Interviewer: A lone arginine stands out in this patch of helices and strands, set on a helix right beside an aspartate. It belongs to our target, an EthD domain-containing protein from an Actinomycetes bacterium.

The target sequence is: MTVKVHIWLRRKEGISPEDFREYWVNTHAPISRDGYEHLKGYDIHLVTKVPRDAEAPYDGLAVLTWEDRDGFGADMQSEVAKQGTDDLANFTSASGLLFVEEIPVK

The starting design, a 76-residue minibinder, is: QNRREILEKALASLREMLEVARKLGFEEGVEEVEKVMKKIERALEEGDYDIDEIFDELAQVNFYMRKAESFAKKKQ

Here is the predicted structure of the unmutated complex.
Amino acid sequence: MTVKVHIWLRRKEGISPEDFREYWVNTHAPISRDGYEHLKGYDIHLVTKVPRDAEAPYDGLAVLTWEDRDGFGADMQSEVAKQGTDDLANFTSASGLLFVEEIPVK
Amino acid sequence: QNRREILEKALASLREMLEVARKLGFEEGVEEVEKVMKKIERALEEGDYDIDEIFDELAQVNFYMRKAESFAKKKQ
Repeated sequence: MTVKVHIWLRRKEGISPEDFREYWVNTHAPISRDGYEHLKGYDIHLVTKVPRDAEAPYDGLAVLTWEDRDGFGADMQSEVAKQGTDDLANFTSASGLLFVEEIPVK
Repeated sequence: QNRREILEKALASLREMLEVARKLGFEEGVEEVEKVMKKIERALEEGDYDIDEIFDELAQVNFYMRKAESFAKKKQ
């Protein structure tokens, strides 16, 4: 059974949106992208504009996909998972993990 | 790698997390880790378990605890 995870991130105070993007893409994401043996998908969705200059609930969303729960379980027990989670403090102020169901309606 | 081996490794990792959480006085984290540890211990003893539920709960507590530990160490 496919496992899809959303991790929402809020930018660390004092870093620019551009630095947040560059760190995530060039430093943080490669930890998981290259390290997880069973990871099949990893997409970053950055918040670029919020209508009416409102406060966004987060600054970016990581979307990660595994094809089955055994691979997900093994990767989550790996040193890579610890390294990736430890790295969040370098560029984020808050984050959360959600298990999601992807329902393609178009 | 079989599911029993994965769960046994997970349990050892959780024991280390529990020790750190106790030293930091992070009582909410202690409670969450203990809940998952008890489920894993029961699963290993009885052999009748929902592996999908266990992996989901394990991933959640690992993420929560590792994040909390990492941010606490950065404040030091």

What kind of evidence do we have?

Designer: Every structure, and every verdict on whether a mutation strengthens, weakens or maintains binding, is computed rather than measured. Each round mutates the binder and compares it with the current lead, initially the starting design.

Interviewer: We begin with D56L, in the binder's third helix. What does Asp56 touch?

Designer: Nothing I can name, because the starting design has no reliable placement on the target. With leucine, predicted binding is essentially unchanged. Trading the charge for a hydrophobic side chain leaves the placement just as uncertain, so the start remains the current lead.

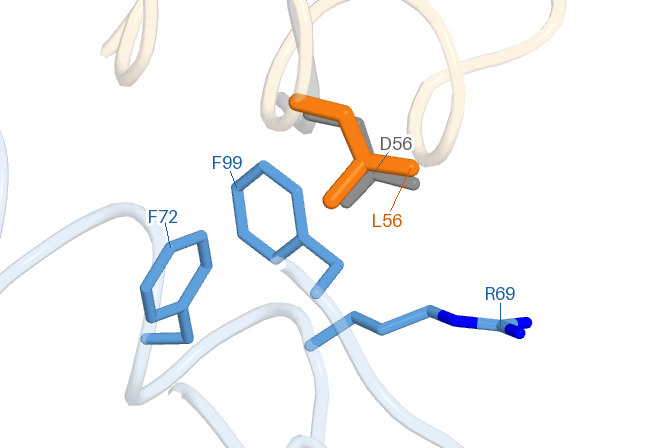
D56L near target Arg69, Phe72 and Phe99, with the old side chain gray, the new one orange and target residues blue. Each close-up shows one of several predicted models, with close polar atoms joined by dashes; some don't hold up in repeat predictions, and the text doesn't count them.

Interviewer: What about A10L, in the first helix?

Designer: Ala10 has no known partner, and the mutation is expected to hurt. Leucine's extra bulk may be hard to accommodate, though no dependable contacts support that guess.

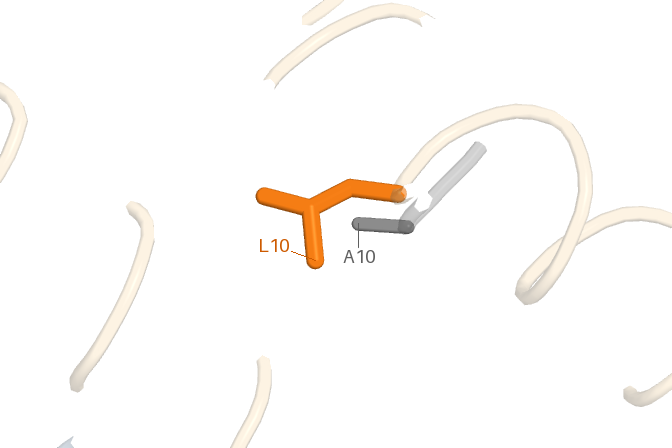
A10L, with the old binder laid onto the new pose and no target residue near enough to draw.

Interviewer: D52G removes a side chain from the third helix.

Designer: Asp52's contacts are undefined, and predicted binding stays about level. Glycine tends to loosen helices, but no cost shows in a complex this unsettled.

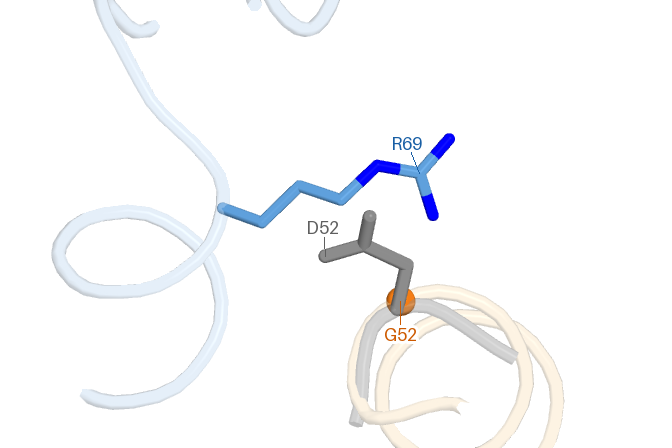
D52G beside target Arg69.

Interviewer: And K67A, further along that helix?

Designer: Lys67 cannot be assigned a partner yet. Predicted binding is reduced. There is still no trustworthy pose, so I can only suggest that the lysine's length or charge matters.

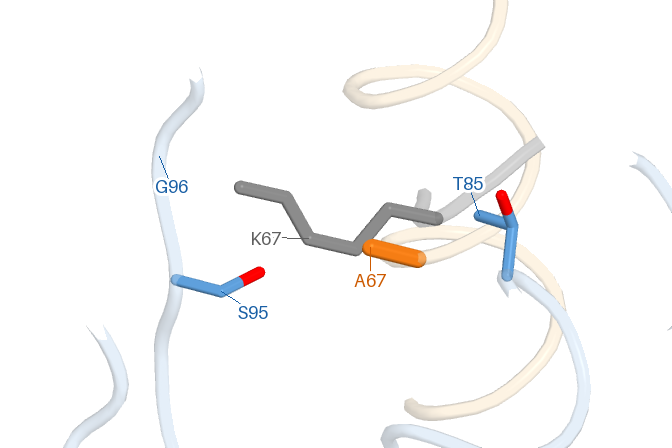
K67A with target Thr85, Ser95 and Gly96.

Interviewer: K67S puts a small polar residue in the same place.

Designer: Against the same unplaced lysine, predicted binding is weaker, and the pose stays uncertain. Both replacements are short and neutral, which fits the idea that a hydroxyl cannot substitute for reach or positive charge.

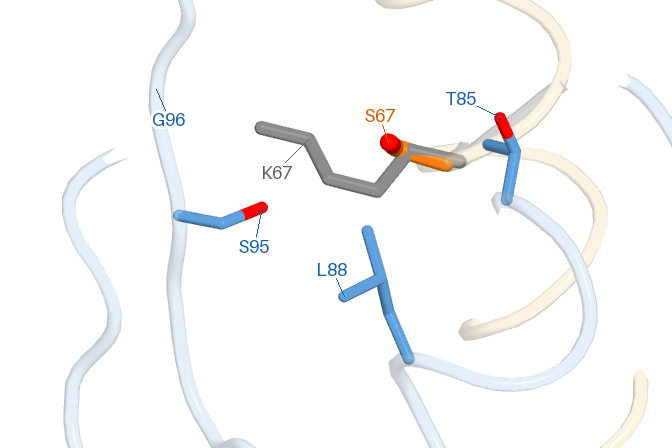
K67S with target Thr85, Leu88, Ser95 and Gly96.

Interviewer: R3D reverses a charge in the first helix.

Designer: Arg3 has no established contact, and aspartate is predicted to diminish binding. An acid might meet like charge on the target, but the model is too vague to show it.

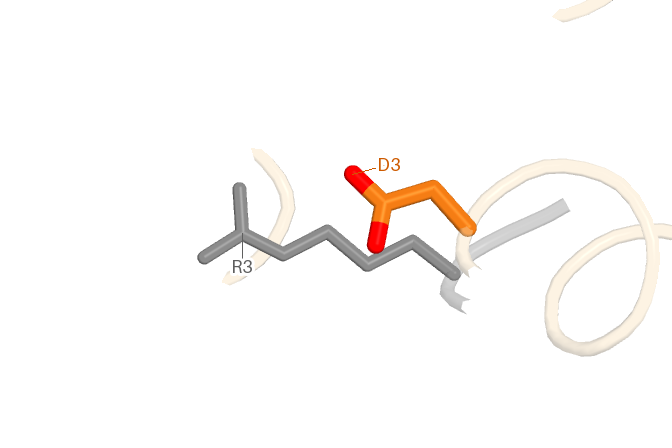
R3D, with the old binder laid onto the new pose and no target residue within drawing range.

Interviewer: How about the pair D56I+F71V?

Designer: Both old residues sit in the third helix without defined partners. Predicted binding is much the same, and no convincing pose emerges. The two mutations could each be neutral or could cancel out.

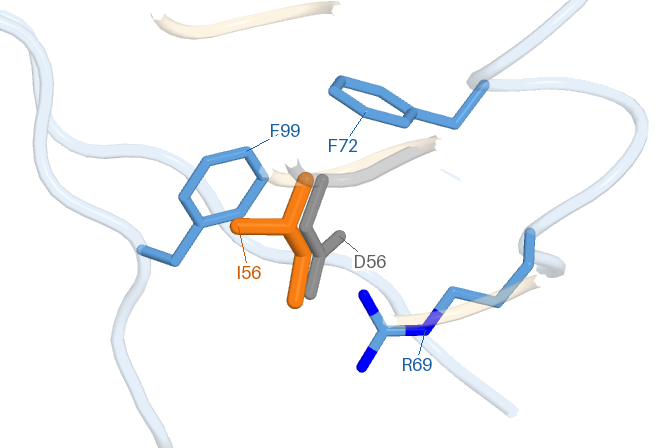
D56I, one of the paired mutations, with target Arg69, Phe72 and Phe99.

Interviewer: D52W brings in a large aromatic ring.

Designer: Asp52 is still unplaced, and this mutation is expected to hurt. No reliable contacts explain why. Since glycine is tolerated here, tryptophan's bulk is a likelier culprit than the lost charge.

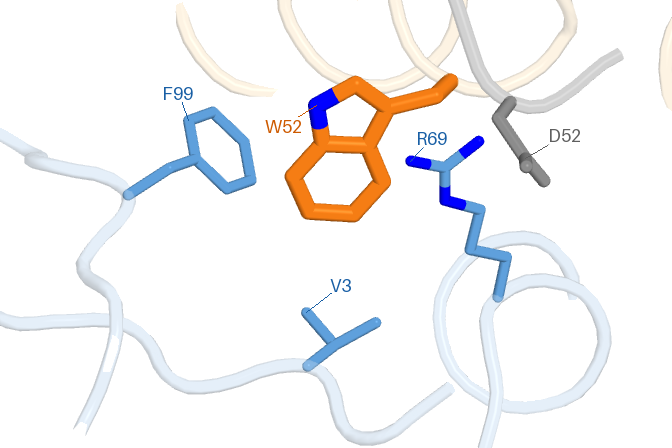
D52W with target Val3, Arg69 and Phe99.

Interviewer: What happens with N62D+R66M?

Designer: Asn62 and Arg66 lie a turn apart on the third helix, neither with known contacts. Predicted binding is reduced, again without a settled pose. The pair makes this stretch more negative, but I cannot blame either mutation alone.

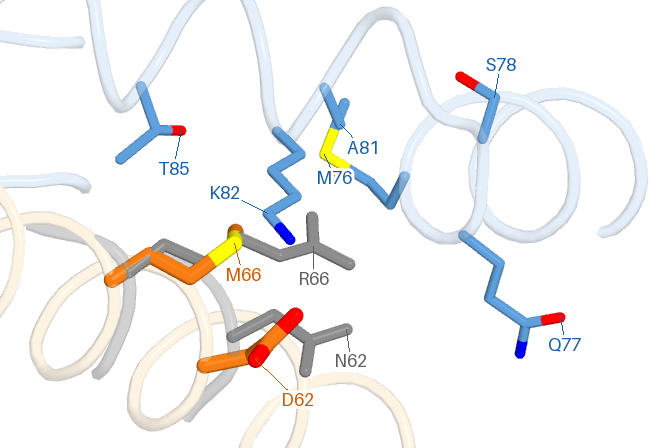
N62D+R66M with target Met76, Gln77, Lys82 and Thr85 among the residues drawn.

Interviewer: K74S shortens a side chain near the binder's C-terminus.

Designer: Lys74 has no identifiable partner, and predicted binding hardly moves. The complex remains ill defined, so this says little about what the position prefers.

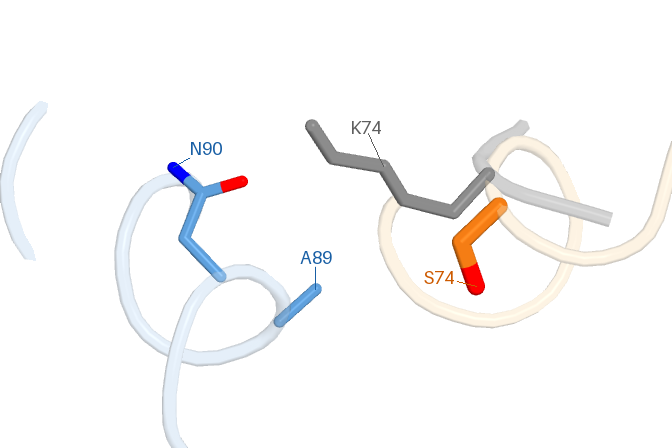
K74S with target Ala89 and Asn90.

Interviewer: And F71N, swapping a ring for an amide?

Designer: Phe71's contacts are unknown at this stage. Predicted binding is effectively unchanged. Asn71 only grazes target Ala89, apparently too little to matter, so the mutation is not kept.

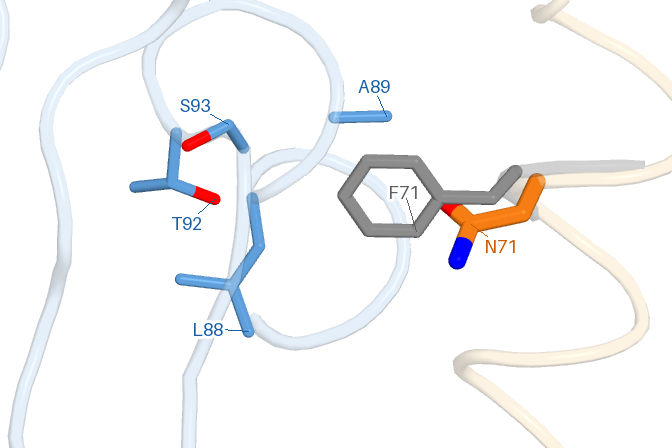
F71N with target Leu88, Ala89, Thr92 and Ser93.

Interviewer: F63E replaces another third-helix ring with an acid.

Designer: Phe63 also lacks a dependable placement. Predicted binding is weaker with glutamate, and the pose is unresolved. If this position faces a nonpolar surface, burying a charge there would be costly.

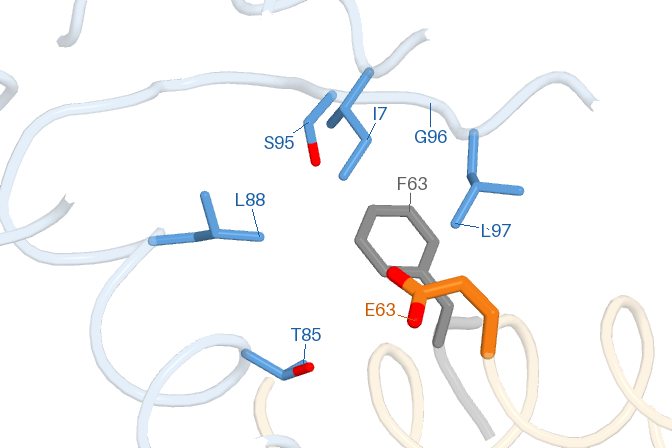
F63E with target Ile7, Thr85, Leu88 and Leu97 among the residues drawn.

Interviewer: What does R66I do?

Designer: It replaces Arg66, which has no assigned contacts, and the modelled interface improves. The binder now has a defined pose, with Ile66 resting against target Lys82, Thr85 and Asp86. Isoleucine probably fits the carbon-rich parts of those side chains, while arginine may be repelled by Lys82. Methionine is nonpolar too, but it came paired with N62D, so it is no clean comparison. This design becomes the current lead.

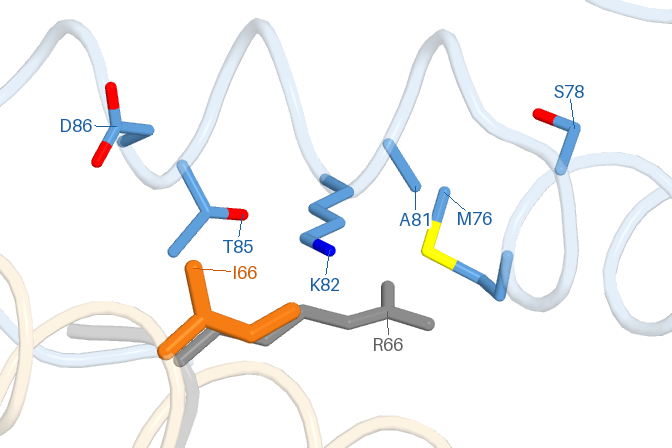
R66I with target Lys82, Thr85 and Asp86 among the residues drawn.

Interviewer: On that background, what about Q60L?

Designer: Gln60, in the third helix, only brushes target Phe99. Leucine is predicted to boost binding. It packs against Leu97 and Phe99 on a target strand, a hydrophobic surface that likely suits it better than a polar amide. Elsewhere, binder Ile6 gains contact with target Gln77, and binder Asp52 forms a salt bridge with target Arg69, so some benefit may come from how the whole binder sits. Q60L joins R66I in the current lead.

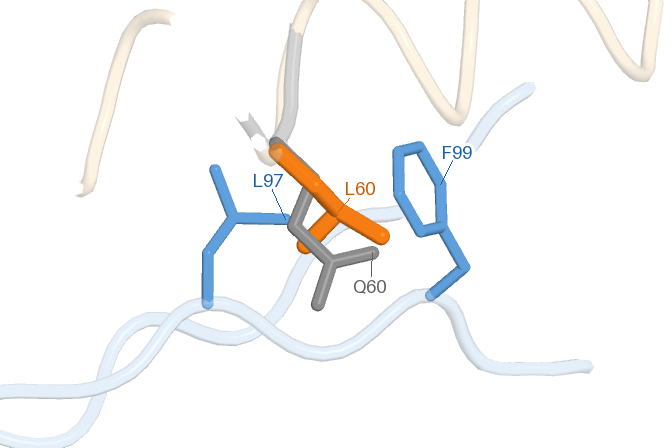
Q60L with target Leu97 and Phe99.

Interviewer: L58I+F71Y changes two third-helix positions. What do they touch beforehand?

Designer: Leu58 lies against target Gln77, and Phe71 against target Leu88, Ala89, Thr92 and Ser93. With the pair, predicted binding is stronger. Ile58 keeps only a glancing contact with Gln77. Tyr71 packs on Ala89, Ser93 and Ala94 and hydrogen-bonds to Thr92 and Ser95, including the Ser95 backbone.

Binder Lys9 gains packing on Gln77 and the backbone of binder Ala10 hydrogen-bonds to it, while binder Lys67 loses a hydrogen bond to Ser95. A ring bearing a hydroxyl plausibly suits this polar edge, but neither mutation is isolated, so they share the credit. Both enter the current lead.

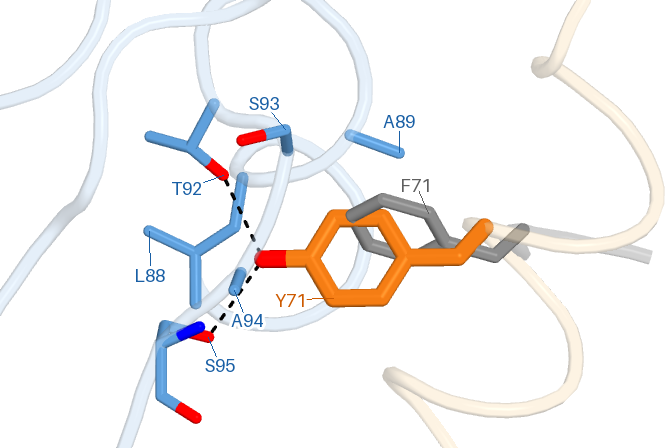
F71Y, one of the paired mutations, with target Ala89, Thr92, Ser93 and Ser95 among the residues drawn.

Interviewer: And N62K?

Designer: Asn62 makes only faint contact with target Met76 and Gln77. With lysine, predicted binding is improved. Lys62 hydrogen-bonds to Gln77, probably because its longer, flexible side chain can bring a donor within reach. Binder Ile51 also gains packing on target Arg69. In exchange, binder Lys9 and Ala10 lose hydrogen bonds to Gln77, and binder Phe63 loses contact with target Ile7. The mutation is kept.

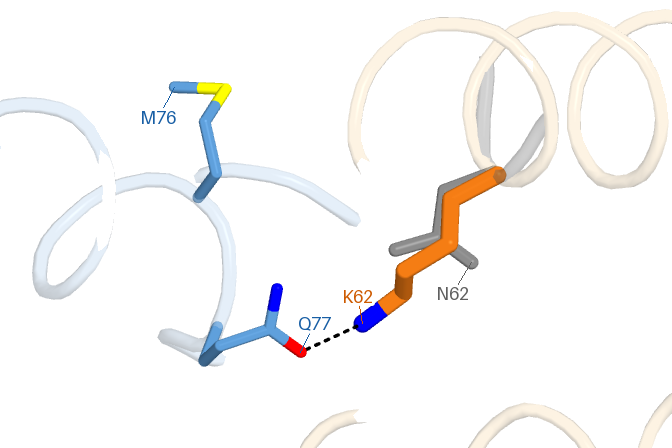
N62K with target Met76 and Gln77.

Interviewer: Which design comes out best overall?

Designer: The one carrying L58I+Q60L+N62K+R66I+F71Y. Its predicted binding is far stronger than the start's, and its interface is modelled with confidence.

Its sequence is: QNRREILEKALASLREMLEVARKLGFEEGVEEVEKVMKKIERALEEGDYDIDEIFDEIALVKFYMIKAESYAKKKQ

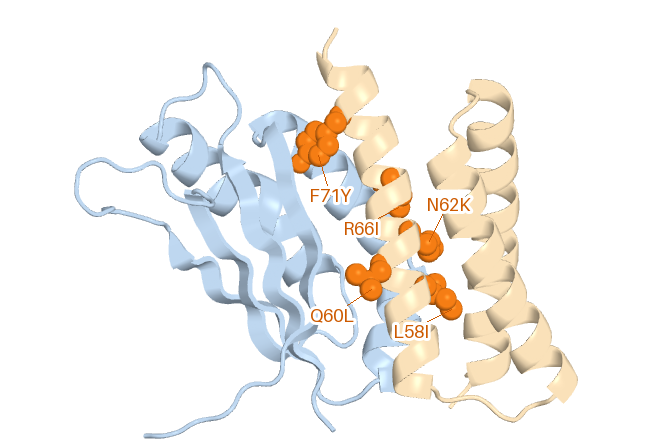
The whole final complex, with the target pale blue, the binder pale orange and side chains that differ from the start as orange spheres.

Interviewer: So what does this target want from a binder?

Designer: The predictions favor a long helix with a nonpolar middle, here the binder's third. Leu60 covers target Leu97 and Phe99, and Ile66 lies along Lys82, Thr85 and Asp86. Each is supported by a single mutation. Between them, Phe63 packs on target Thr85, Leu88, Gly96 and Leu97, and nearby the small Ala59 fits against Phe72 and Met76.

Around that core, they favor hydrogen-bond donors with reach: Lys62 for target Gln77, Lys67 for the Ser95 backbone, and Tyr71 for Thr92 and Ser95, though the tyrosine's benefit is only seen alongside L58I. Binder Ser70 and Lys74 add hydrogen bonds to target Asp86 and Asn90.

At the other end, charges are complementary. Target Arg69 forms salt bridges with binder Asp52 and Asp56 and packs against Ile51 and Phe55. Those acids look replaceable before a pose exists, so their importance is uncertain. From the first helix, Arg3 pairs with target Asp70, Ile6 rests on Gly73 and Ala74, and Lys9 and Ala10 meet Gln77.

The predictions disfavor acids at binder positions 3 and 63, short side chains at 67, leucine at 10 and tryptophan at 52. Those warnings come from poorly placed complexes, but the ones at 3, 63 and 67 agree well with the final modelled contacts.